The target is a putative bacterial pterin-4-alpha-carbinolamine dehydratase.

Target sequence: MPETLNPQQFNDLDNWDVDEKGQKISRSFKFKDFKEAWAFMSKCADYAEKMDHHPEWSNVYNKVEVTLTTHDAGGLTQKDLHLAQAMNSFSG

Starting nanobody, numbered sequentially along the chain: QVQLVESGGGLVQPGGRLRLSCAASGFTLSKYLVQWYRQSPGTERELVAAIFPDNDDTDYGDSVKGRFTISRDNAKTTVYLEMNSLKPEDTATYYCSAIEGFSQYWGRGTQVTVSS

Predicted complex (target, then binder):
Amino acid sequence: MPETLNPQQFNDLDNWDVDEKGQKISRSFKFKDFKEAWAFMSKCADYAEKMDHHPEWSNVYNKVEVTLTTHDAGGLTQKDLHLAQAMNSFSG
Amino acid sequence: QVQLVESGGGLVQPGGRLRLSCAASGFTLSKYLVQWYRQSPGTERELVAAIFPDNDDTDYGDSVKGRFTISRDNAKTTVYLEMNSLKPEDTATYYCSAIEGFSQYWGRGTQVTVSS
Repeated sequence: MPETLNPQQFNDLDNWDVDEKGQKISRSFKFKDFKEAWAFMSKCADYAEKMDHHPEWSNVYNKVEVTLTTHDAGGLTQKDLHLAQAMNSFSG
Repeated sequence: QVQLVESGGGLVQPGGRLRLSCAASGFTLSKYLVQWYRQSPGTERELVAAIFPDNDDTDYGDSVKGRFTISRDNAKTTVYLEMNSLKPEDTATYYCSAIEGFSQYWGRGTQVTVSS
């Protein structure tokens, strides 16, 4: 089981919200159109698959809603932090 | 013009070490997510390591964790992959990639061969 991280370790992570229990982080991304949203999701999916850590997410047209948590750990882990950092890099 | 050039590949015996470099031409990598990938003939490209912008935090694929280290130089123009305890399974062409938003740049690759 990976170790959970303290919610404060996510304080420097741009534009992500930590839930009240410190167990999940979430962010809304908005793009120019569906094409850009899909391109973003495709890059995220490739990273997620290769690093074996996957988001809970949804897409409506140009918006992507993302929630990250590590179910097996019951909270936030370094995998959540790294996937969020990757998503920030892919979104611009 | 953004260009990436990999170097440092070669032939090494099992258990050996190599250091790969990914050098940016005409820009710094400070705001880029830089990744190393590898690919053997007939296989899908594998993500080996990543170094994140701003804080230089790192992530690794399971097959190389503990053996490989990614780092960025102080001038932030070069990213390194230190490869230790090399195995025949590490034989591949290694590529670096730099990502910012919708821009992604690739180098041409450098060959690493681990063989007795």

Nothing here is measured in a lab: every structure and outcome comes from a model's prediction of the interface.

The first candidate is D57S, in the binder's CDR2 loop, where the aspartate hydrogen-bonds to the target's H82 and rests against it. It ranks worse than the starting design. The model cannot place it with confidence, but serine may be too short to keep that bond.

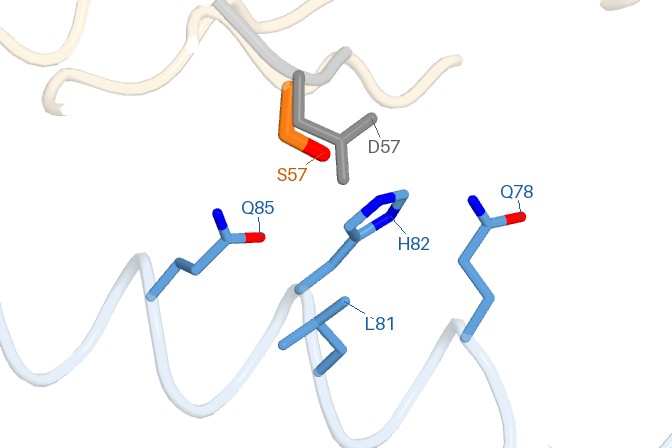
D57S overlaid on the earlier pose near H82 and Q85, with the old side chain gray, the new one orange and target residues blue. Only one of the repeated predictions is pictured each time, with dashes for its possible hydrogen bonds; only those that persist from model to model count as bonds in the text.

Two positions along, D59V replaces an aspartate that hydrogen-bonds to the target's Y47 and H82 and lies against M51. This candidate is far less likely to bind, by the model, and has no reliable pose. Valine's side chain cannot form hydrogen bonds, which probably costs both polar links.

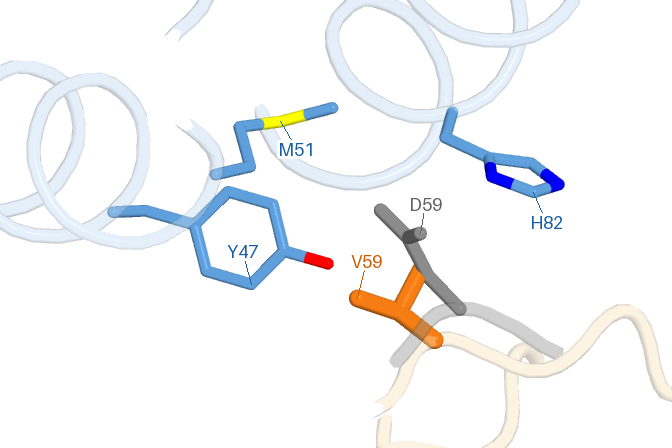
D59V beside target residues Y47, M51 and H82.

F52G removes a CDR2 ring that sits against H82, Q85 and A86 on a target helix. The mutation is predicted to destabilize the complex severely. The pose becomes uncertain, plausibly because glycine has no side chain to cover that surface.

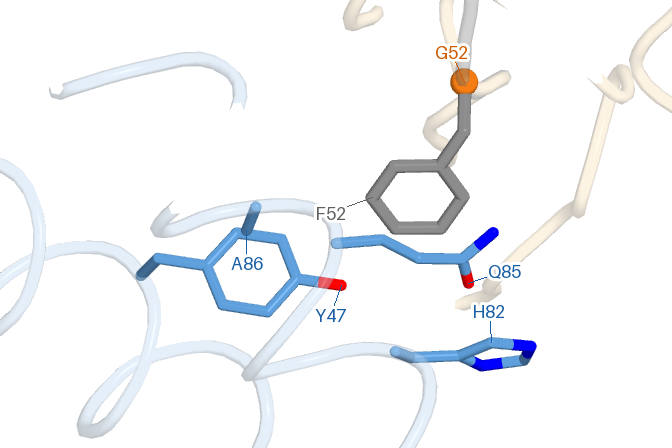
F52G overlaid on the earlier pose, with target Y47, H82, Q85 and A86.

F52I+F102N changes that same ring and another in CDR3, which touches the target's F31, E36 and A39. The pair ranks worse and yields no dependable pose. Both mutations give up a broad aromatic face, and their effects cannot be separated.

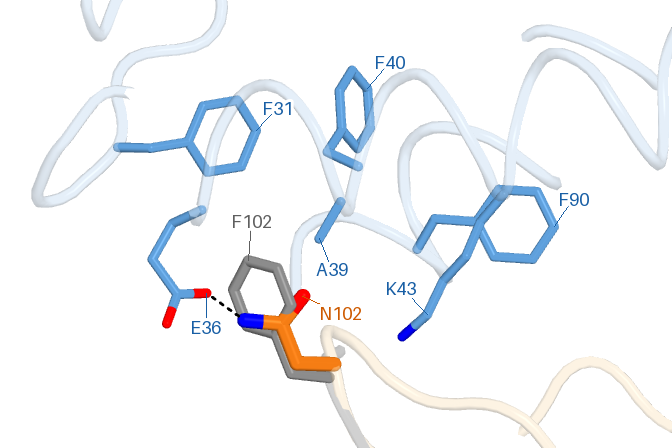
F102N among target residues including F31, E36 and A39.

D59G+F102M removes the aspartate that bonds to target Y47 and H82, and swaps the CDR3 ring for a flexible methionine. It is inferior by the score, with its placement unresolved. Losing the aspartate's bonds is a reasonable suspect given D59V, though methionine may also play a part.

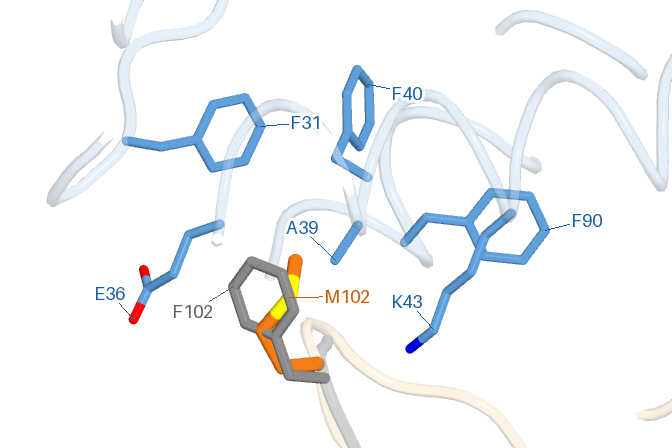
F102M near target F31, E36, A39 and K43.

F52L puts a leucine in place of the ring lying on the target's H82, Q85 and A86. The candidate ranks far worse, and the model finds no convincing arrangement. Leucine is hydrophobic too, so this spot seems to need phenylalanine's size or flat shape as well.

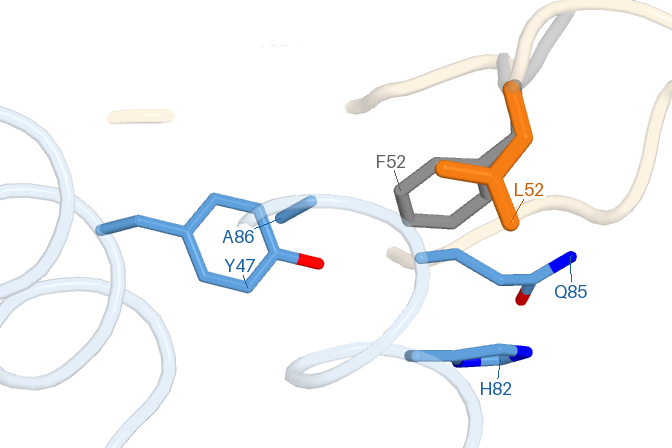
F52L overlaid on the earlier pose beside target H82, Q85 and A86.

In CDR3, E100R reverses the charge of a residue that only grazes the target's S89. It is predicted to be helpful and becomes the best design so far. Arginine grazes S89 just as lightly, so contacts do not explain the gain. Shedding a negative charge may suit this target, which is acidic overall.

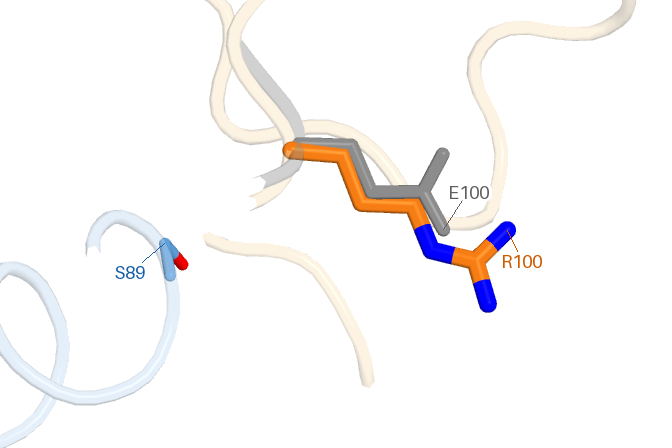
E100R next to target S89.

On top of E100R, G101L adds a side chain to a CDR3 glycine whose backbone hydrogen-bonds to the target's K43 and to the backbone of S89. The result is far inferior by the score, with no trustworthy pose. Backbone bonds require a close approach, and leucine probably gets in the way.

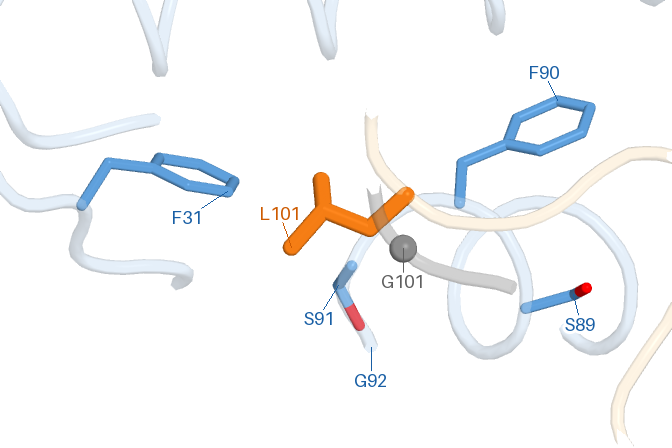
G101L with target F31, S89, F90, S91 and G92.

D59I+G101F places hydrophobic side chains at two hydrogen-bonding sites, the aspartate facing target Y47 and H82 and the glycine facing K43 and S89. The model rates binding as far less likely and settles on no clear pose. Either mutation could be responsible, since both positions have already proved sensitive alone.

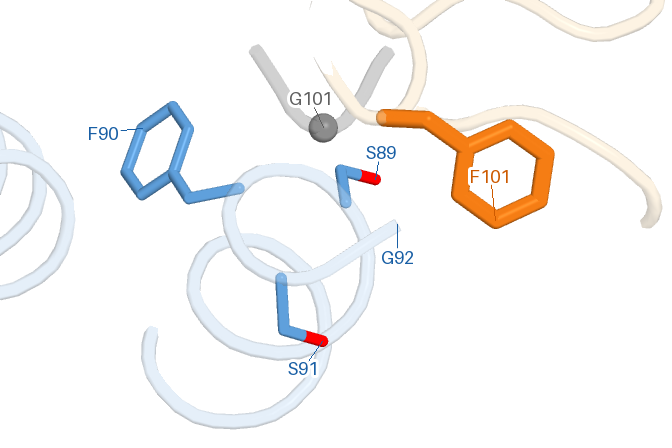
G101F overlaid on the earlier pose near target residues S89 to G92.

F52N+D59I alters two CDR2 residues that share the target's Y47 and H82 as partners, the ring by packing and the aspartate by hydrogen bonding. It ranks far worse, and its position on the target is uncertain. Making the nonpolar site polar and the polar site nonpolar may spoil both interactions.

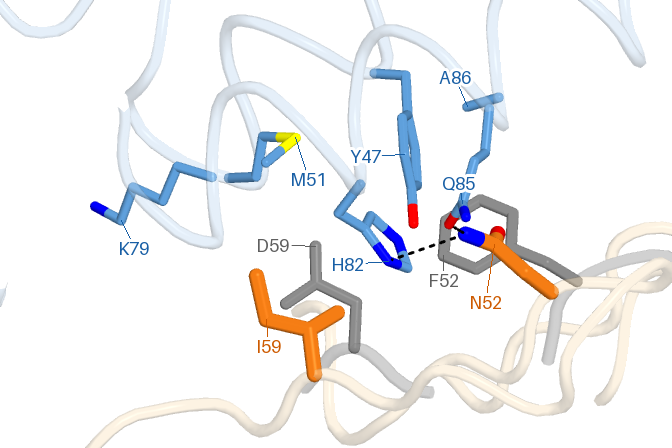
F52N and D59I with target residues including Y47, M51, H82 and Q85.

N55D turns a CDR2 amide that hydrogen-bonds to the target's Q85 into an acid of nearly the same shape. The mutation is predicted to be very harmful, leaving no reliable pose. Aspartate lacks the amide's hydrogen-bond donor and adds charge beside the binder's own D54, D56 and D57, and either could matter.

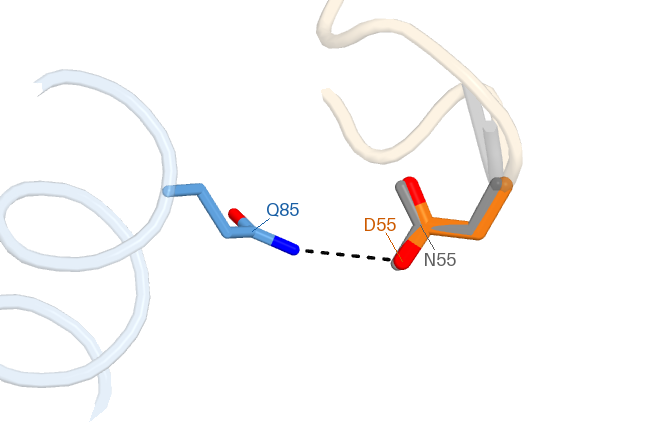
N55D facing target Q85.

P53Y replaces a CDR2 proline that only brushes the target's S89. This candidate ranks worse. Despite its size, tyrosine makes no more than the same faint contact, so the interface offers no explanation. Perhaps proline's rigidity helps shape the loop.

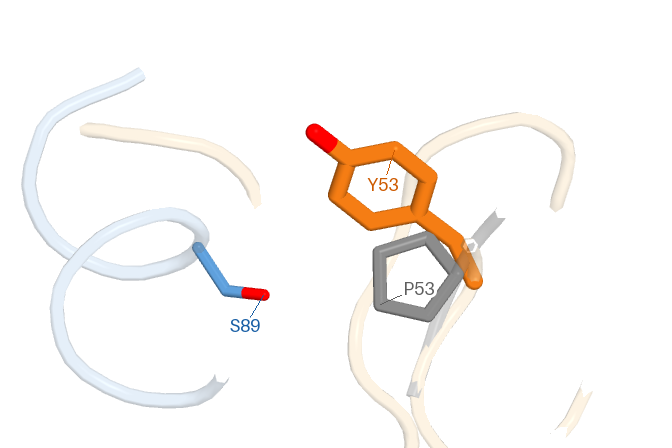
P53Y near target S89.

G101H puts a polar ring on the glycine whose backbone bonds to target K43 and S89. It is predicted to destabilize the complex greatly, and the model cannot position it with any certainty. Histidine fares as poorly as leucine, which suggests a problem of space or backbone geometry more than polarity.

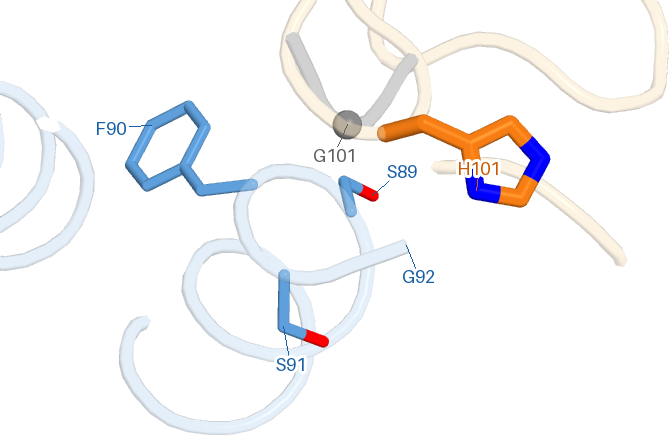
G101H beside target S89, F90, S91 and G92.

R100S trims the arginine that skims the target's S89 to a small, neutral residue. The mutation is predicted to be harmless but no improvement, so R100 stays. Serine also skims S89, while the binder's I99 picks up a contact with target K43. The earlier gain therefore probably came from losing glutamate, with little owed to arginine itself.

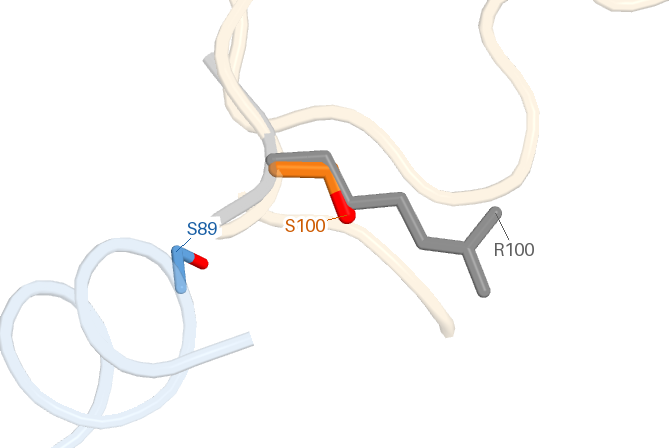
R100S next to target S89.

A50Q+D57T enlarges a CDR2 alanine that barely reaches the target's Y47 and replaces the aspartate bonded to H82. The pair is inferior by the score.

New hydrogen bonds do form, from the binder's Q50, T57 and N55 to the target's Y47, Q85 and D12, respectively. However, position 57 loses its bond to H82, and the binder's framework residue L47 loses its packing against target Y47, K50 and M51. The binder appears to shift, trading established contacts for polar ones that do not make up the loss.

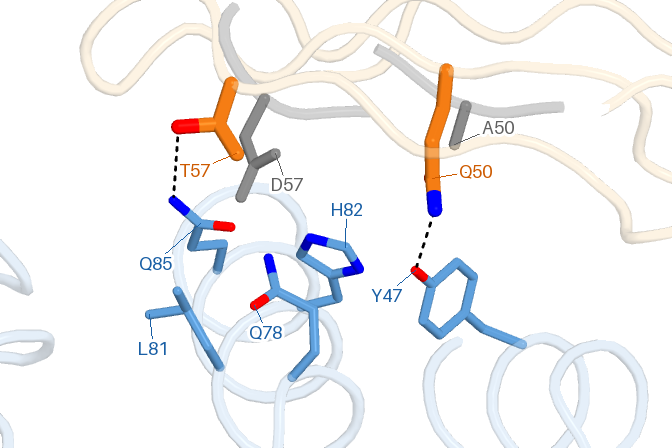
A50Q and D57T with target residues including Y47, H82 and Q85.

L33I+P53N changes a CDR1 leucine nestled against the target's A86, S89 and F90, along with the proline at the edge of S89. The candidate is much less likely to bind, by the model, and lacks a dependable pose. Isoleucine's different branching may fit the patch badly, or the loop may miss its proline.

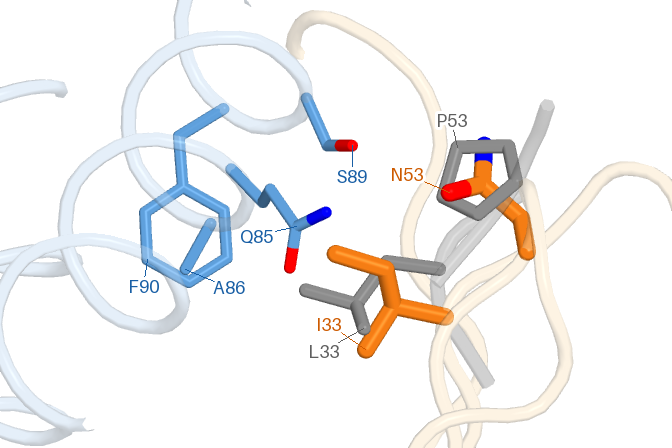
L33I and P53N near target Q85, A86, S89 and F90.

D54G removes a CDR2 aspartate that sits close to another negative charge, the target's D14. It is superior by the score and joins E100R in the best design so far. Glycine makes no lasting contact with the target, but the binder's D57 gains a hydrogen bond to target Q85. Relief of charge repulsion is the likely reason, perhaps helped by a more flexible loop.

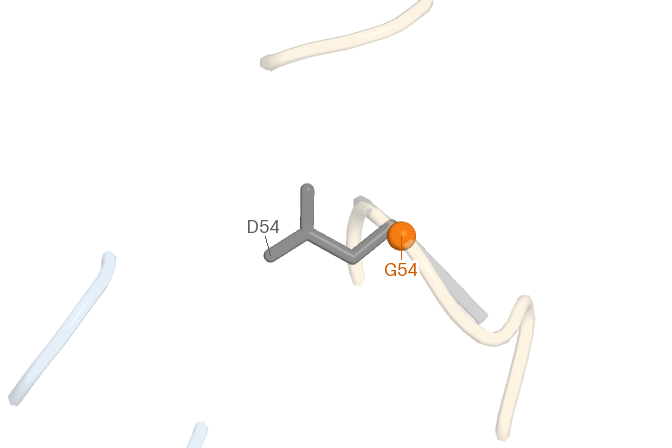
D54G, with no target residue close enough to be drawn.

F102R+S103T replaces the CDR3 ring touching target F31, E36 and A39, plus a neighboring serine with no consistent target contact. The pair is predicted to stabilize the complex, and both mutations are kept. R102 lies against the target's E36 and forms a salt bridge with it, while T103 stays out of steady contact. Charge pairing is a plausible source of the gain, though neither mutation is tested alone.

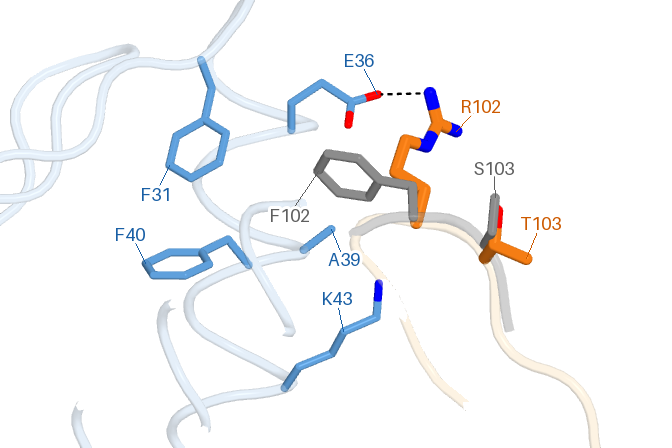
F102R and S103T with target residues including E36, A39 and K43.

The best design overall carries D54G+E100R+F102R+S103T. It ranks far better than the start, and the model is confident in its interface.

Final sequence: QVQLVESGGGLVQPGGRLRLSCAASGFTLSKYLVQWYRQSPGTERELVAAIFPGNDDTDYGDSVKGRFTISRDNAKTTVYLEMNSLKPEDTATYYCSAIRGRTQYWGRGTQVTVSS

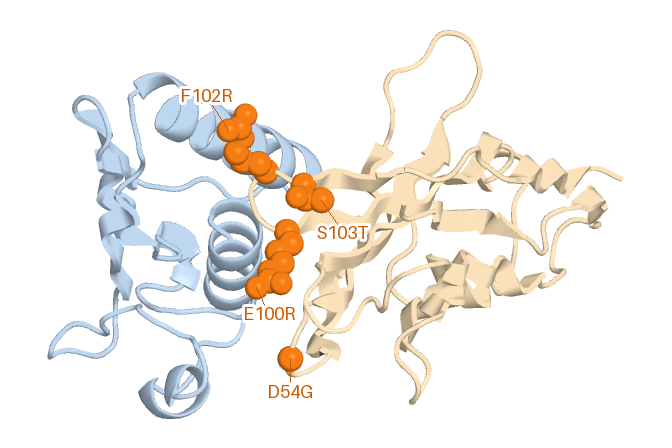
The final complex, with the target pale blue, the binder pale orange and side chains that differ from the start as orange spheres.

On this largely helical site, the predictions favor keeping a closely fitted CDR2. That means phenylalanine at binder position 52 against the target's H82, Q85 and A86, a neutral amide at 55 for Q85, and aspartates at 57 and 59 bonding to H82, with D59 also reaching Y47. In CDR3 they favor glycine at 101, whose backbone meets target K43 and S89.

Around these, the binder's L33 and I99 cover target F90, and its framework residues Y37 and L47 lie against the stretch from target Y47 to M51. None of these four is mutated alone, so the case for keeping them rests mainly on their modelled contacts.

The predicted gains come from adjusting charge at the edges: no acid at binder position 54 or 100 and, less certainly, an arginine at 102 to pair with target E36. The predictions argue against bulk at 101, replacing the ring at 52 or the proline at 53, and adding an acid at 55. They also argue against removing acids indiscriminately, since D57 and D59 supply hydrogen bonds that appear central to the interface.